The target is a YbjN domain-containing protein from Bacillales.

Target sequence: MSNVERFKELLRQKEIYMNEGTNEDGSVFFRTEQKLKNGGSIGLVVAFSVEEHMVDVYGFDIAEITDPLKKESIHKLLNEINIDYRFNKFYMDNQGRISSSAALIFEDNFNPNVVFRLMVMALNTADEVYPKFMKVMWS

Starting binder sequence: MKESDAEKFRRLIKEVLKELGYSPEEQEEFLASIAKEPKRMEYLHYIIEKSKDPEEAIKKLKEVIEELRQ

All structures and effects on binding described here are computed predictions, not measurements.

## R10E

R10E sharply decreases predicted affinity. In the starting design, R10 on the binder's first helix forms a salt bridge with E24 in a target loop. The mutant cannot be placed reliably on the target, plausibly because glutamate turns that attraction into repulsion.

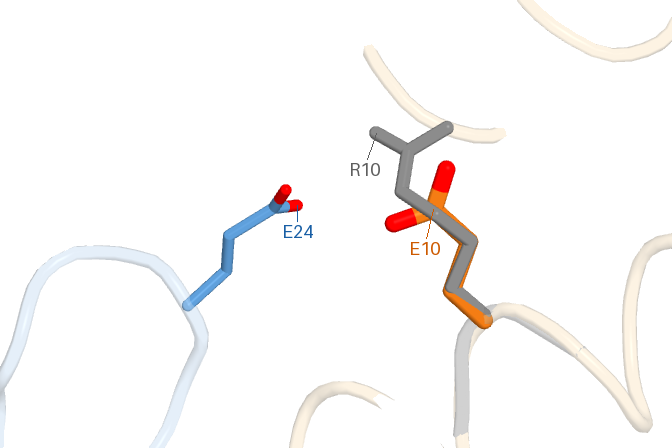
R10E beside target E24, overlaid on the earlier pose, with the old side chain in gray, the new one in orange and target residues in blue. Dashes in these pictures mark polar contacts in a single prediction; the description keeps to bonds found in a majority of the models.

## Y43F

The Y43F mutant scores far below the running best, still the starting design. Y43, on binder helix 3, lies against target F60 and D61 and hydrogen bonds to D61. Phenylalanine keeps the ring but lacks the hydroxyl, and no dependable binding mode emerges, which suggests that the polar tip matters.

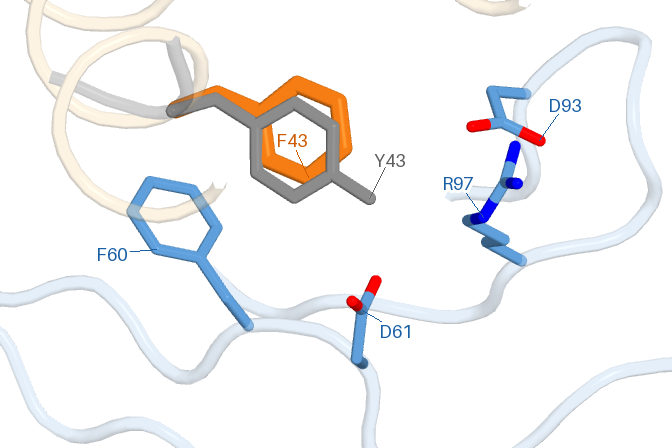
Y43F overlaid on the earlier pose, with target F60, D61, D93 and R97.

## K39E

With K39E, predicted affinity falls steeply. K39 on helix 3 rests against target Y58 and Y91, and its backbone hydrogen bonds to Y58. The mutant's placement is uncertain, but glutamate, shorter and oppositely charged, may be a poor substitute for lysine's long chain against these rings.

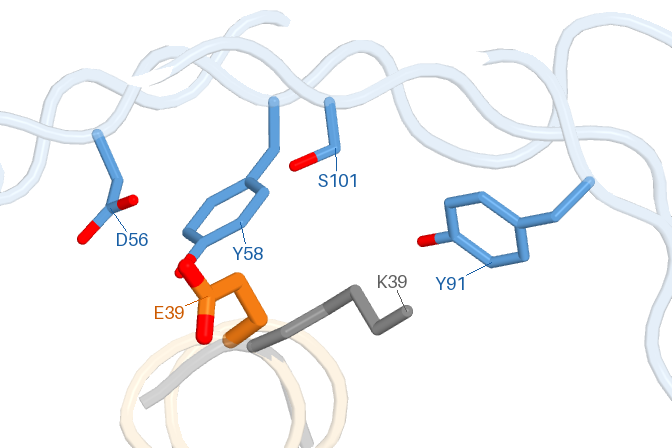
K39E overlaid on the earlier pose, with target D56, Y58, Y91 and S101.

## E67Q

E67Q leaves predicted affinity essentially unchanged. E67 on helix 4 touches target D93 and N94 and hydrogen bonds to the N94 backbone, but its charge sits close to the like charge of D93. Neutral Q67 contacts N94 and Q95, bonding to N94 through its own backbone. Since removing the charge gains nothing, the repulsion probably costs little.

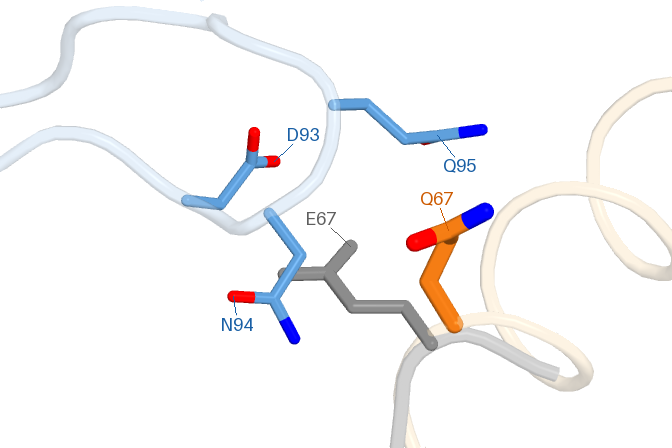
E67Q with target D93, N94 and Q95.

## E63Q

E63Q scores level with the running best. E63, also on helix 4, touches target Q95 and forms a salt bridge with R97, whereas Q63 has only a backbone hydrogen bond to Q95. Nearby, binder E67 loses both its bond to N94 and its unfavorable approach to D93. Either these effects cancel or none carries much weight.

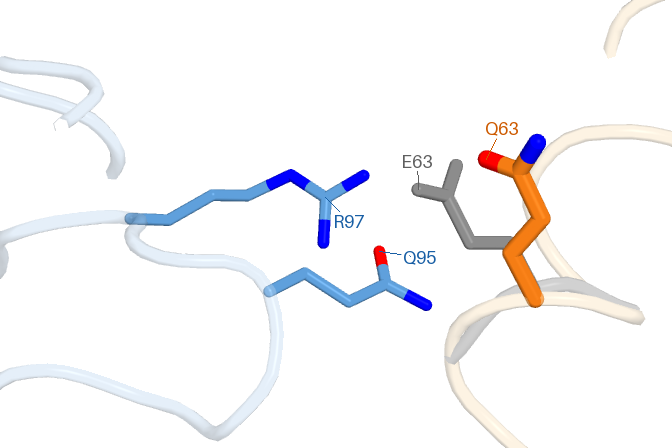
E63Q with target Q95 and R97.

## Y43W

Predicted affinity decreases greatly with Y43W, and the model finds no convincing way to seat the mutant. Tryptophan is bulkier than tyrosine and holds its hydrogen bond donor elsewhere. Taken with Y43F, this suggests that the site at target F60 and D61 needs tyrosine's particular shape and hydroxyl.

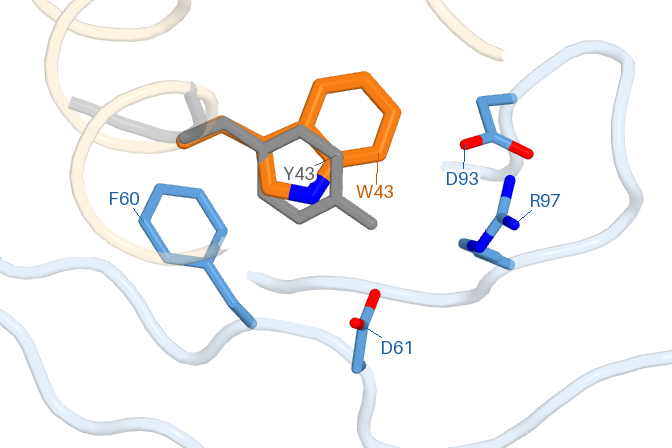
Y43W overlaid on the earlier pose, with target F60, D61, D93 and R97.

## A6L

A6L scores far below the running best. A6 on helix 1 nestles against target E24, and with leucine in its place the complex is no longer well defined. A likely reason is that the helix passes too close to the target loop to accommodate a large side chain.

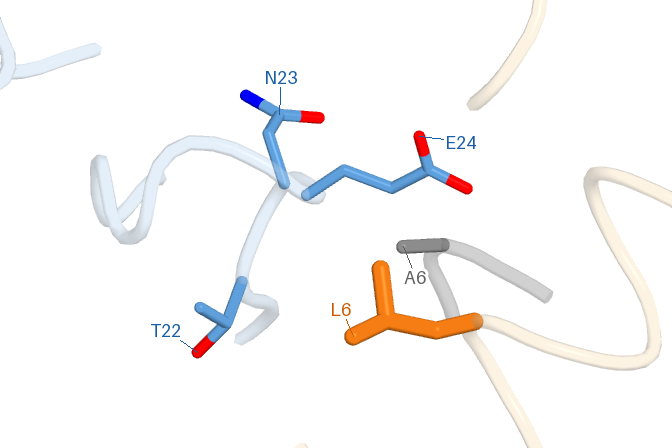
A6L with target T22, N23 and E24.

## E63Y

E63Y makes no appreciable difference to predicted affinity. Tyrosine keeps the contact with target Q95 but gives up the salt bridge with R97. As with E63Q, that ion pair appears dispensable, and the added ring brings no evident benefit.

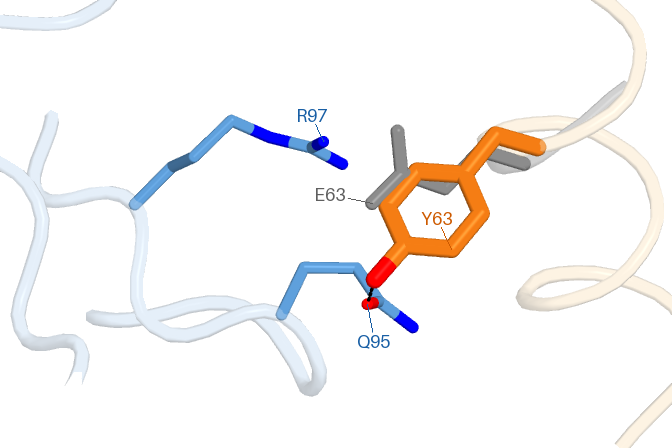
E63Y with target Q95 and R97.

## E49K

E49K decreases predicted affinity. E49 on helix 3 lies against target N19 and R31, hydrogen bonding to the former and forming a salt bridge with the latter. K49 loses N19 and still touches R31, but now sets one positive charge beside another, which probably contributes to the drop.

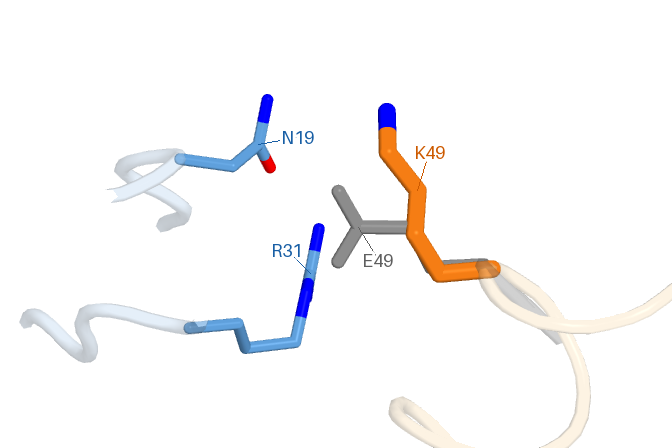
E49K with target N19 and R31.

## E49Y

Predicted affinity increases with E49Y, which becomes the running best. Tyrosine gives up glutamate's hydrogen bond and salt bridge but still lies against target N19 and R31. An aromatic ring can offer arginine a broad surface without the repulsion that lysine brings.

Contacts also shift elsewhere on the binder: D5 now pairs with target R31, A6 reaches target N23, and Y46 stops touching target D61. The gain may therefore come partly from this resettling.

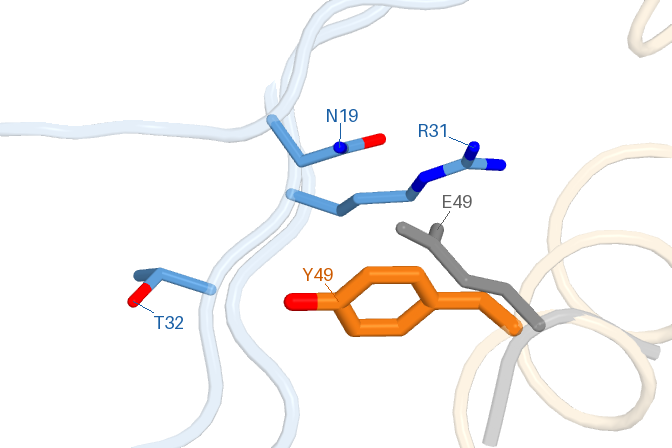
E49Y with target N19, R31 and T32.

## E42M

Added to E49Y, E42M scores above the running best and is carried forward. E42 on helix 3 hydrogen bonds to target N23, but is otherwise surrounded by F29, A47, Y58 and F60, a largely nonpolar patch on the target's strands. M42 loses the hydrogen bond, keeps those other neighbors and also reaches V45. Burying a charge is costly, so flexible, hydrophobic methionine probably suits this patch better.

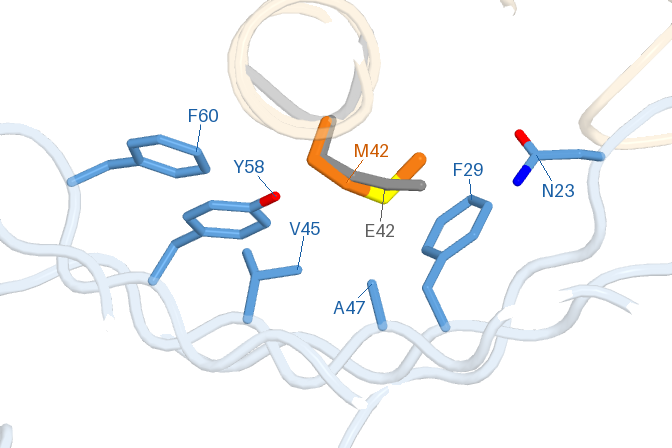
E42M with target N23, F29, V45, A47, Y58 and F60.

## P38I

P38I causes a large decrease in predicted affinity, leaving E42M/E49Y as the running best. P38 on helix 3 only grazes target D56 and Y58, yet the mutant has no trustworthy placement. Such light contacts do not explain the loss. Proline may help shape the helix, or isoleucine may be too bulky here.

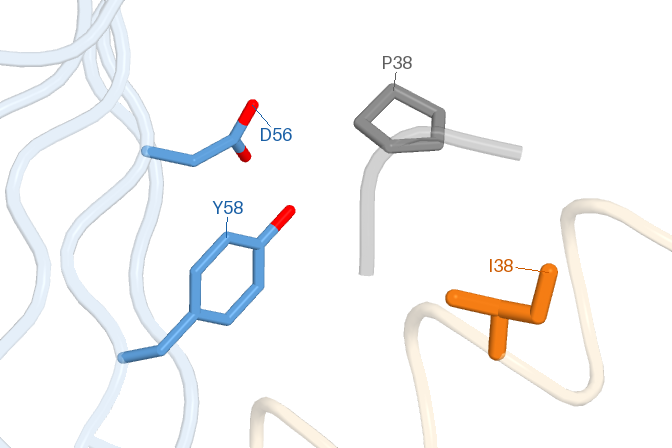
P38I overlaid on the earlier pose, with target D56 and Y58.

## D5T

D5T increases predicted affinity, making D5T/E42M/E49Y the running best. Before the change, D5 on helix 1 touches target G21 and forms a salt bridge with R31. T5 keeps only the G21 contact, while the backbone of binder H45 gains a hydrogen bond to R31. A small neutral residue may sit more comfortably here and let R31 engage helix 3, though the contacts alone do not settle the cause.

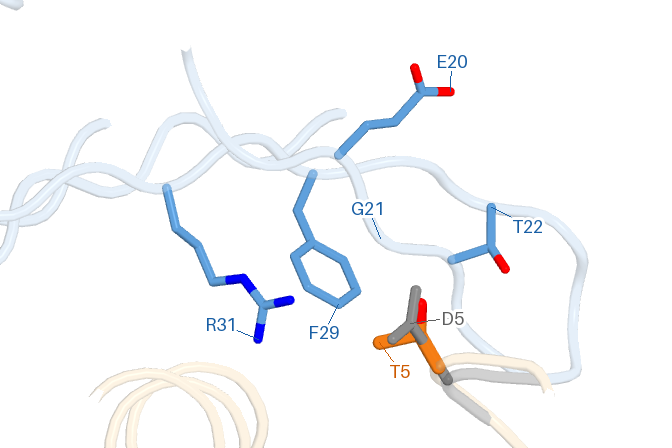
D5T with target E20, G21, T22, F29 and R31.

## Y46F

Y46F scores about the same as the running best and is not kept. Y46 on helix 3 hydrogen bonds to target E33 and covers target G43, F60 and D61. F46 retains only G43 and F60. The hydroxyl thus seems optional here, although the same change at binder position 43 is very costly in the predictions.

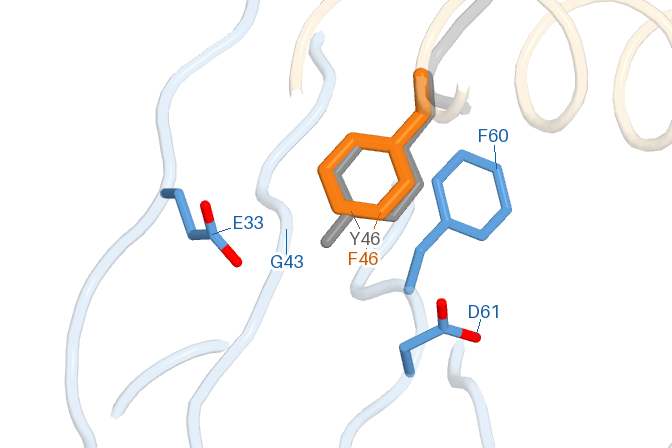
Y46F with target E33, G43, F60 and D61.

## E63D

Predicted affinity holds steady with E63D. In the running best, E63 no longer pairs with target R97 and simply hydrogen bonds to Q95 through its backbone. D63 does the same, as expected for a contact that does not depend on side chain length.

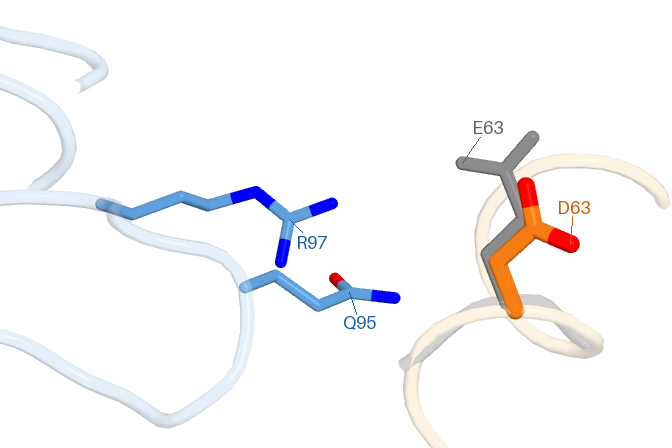
E63D with target Q95 and R97.

## E67G

The E67G mutant scores on a par with the running best. At this stage E67 leans against target N94 and Q95, and glycine trades that packing for a backbone hydrogen bond to N94. Together with E67Q, this implies that the side chain contributes little.

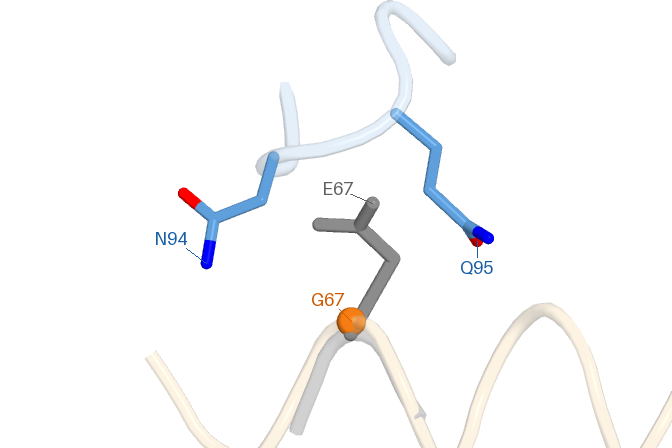
E67G with target N94 and Q95.

## A32K

A32K has no noticeable effect on predicted affinity, so the running best stands. Position 32 is on helix 2, and neither alanine nor lysine makes lasting contact with the target. The added charge presumably has nothing to act on.

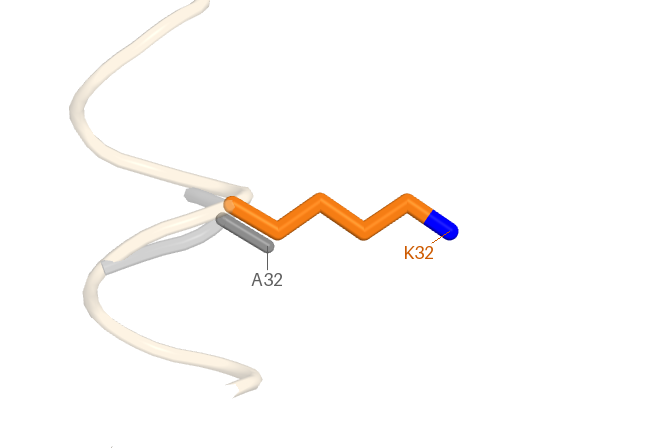
A32K, with no target residue close enough to be drawn.

## The resulting design

The best design overall is D5T/E42M/E49Y. It scores far above the starting design, and its interface is modelled with confidence.

Final binder sequence: MKESTAEKFRRLIKEVLKELGYSPEEQEEFLASIAKEPKRMMYLHYIIYKSKDPEEAIKKLKEVIEELRQ

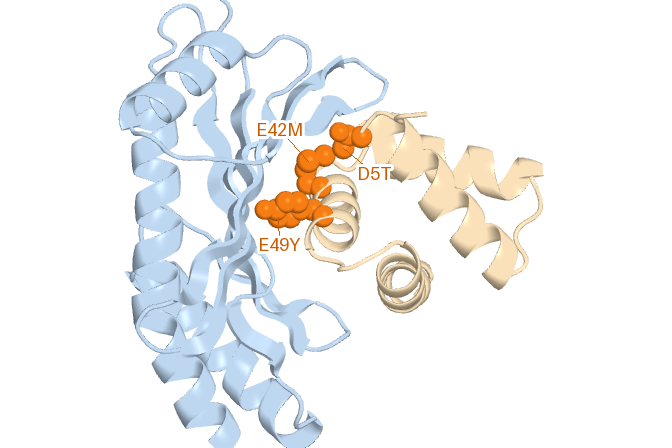
The whole final complex, with the target in pale blue, the binder in pale orange and side chains that differ from the start as orange spheres.

## What the predictions favor

Binder helix 3 carries most of the interface. The predictions favor hydrophobic methionine over glutamate at position 42, against target F29, V45, A47, Y58 and F60, and an aromatic ring at 49, against target N19, R31 and T32. Position 43 needs tyrosine, which in the final model hydrogen bonds to target D61 and R97, while 46 accepts tyrosine or phenylalanine. P38 and K39 are best retained, though each is tested with only one replacement. Binder M41, H45 and K50 also contact the target but remain untested.

Helix 1 holds the target segment from G21 to E24. Here the predictions favor neutral threonine at 5, small alanine at 6 and arginine at 10 to pair with E24. Positions 63 and 67 on helix 4, and 32 on helix 2, tolerate every change tried and gain from none.

The changes to avoid are a negative charge at binder position 10 or 39, a positive charge at 49, a large aliphatic side chain at 6 or 38, and other aromatics at 43. Polar contacts need judging individually: some appear essential, yet every change that raises predicted affinity replaces an acidic residue with a neutral one and gives up a salt bridge or hydrogen bond.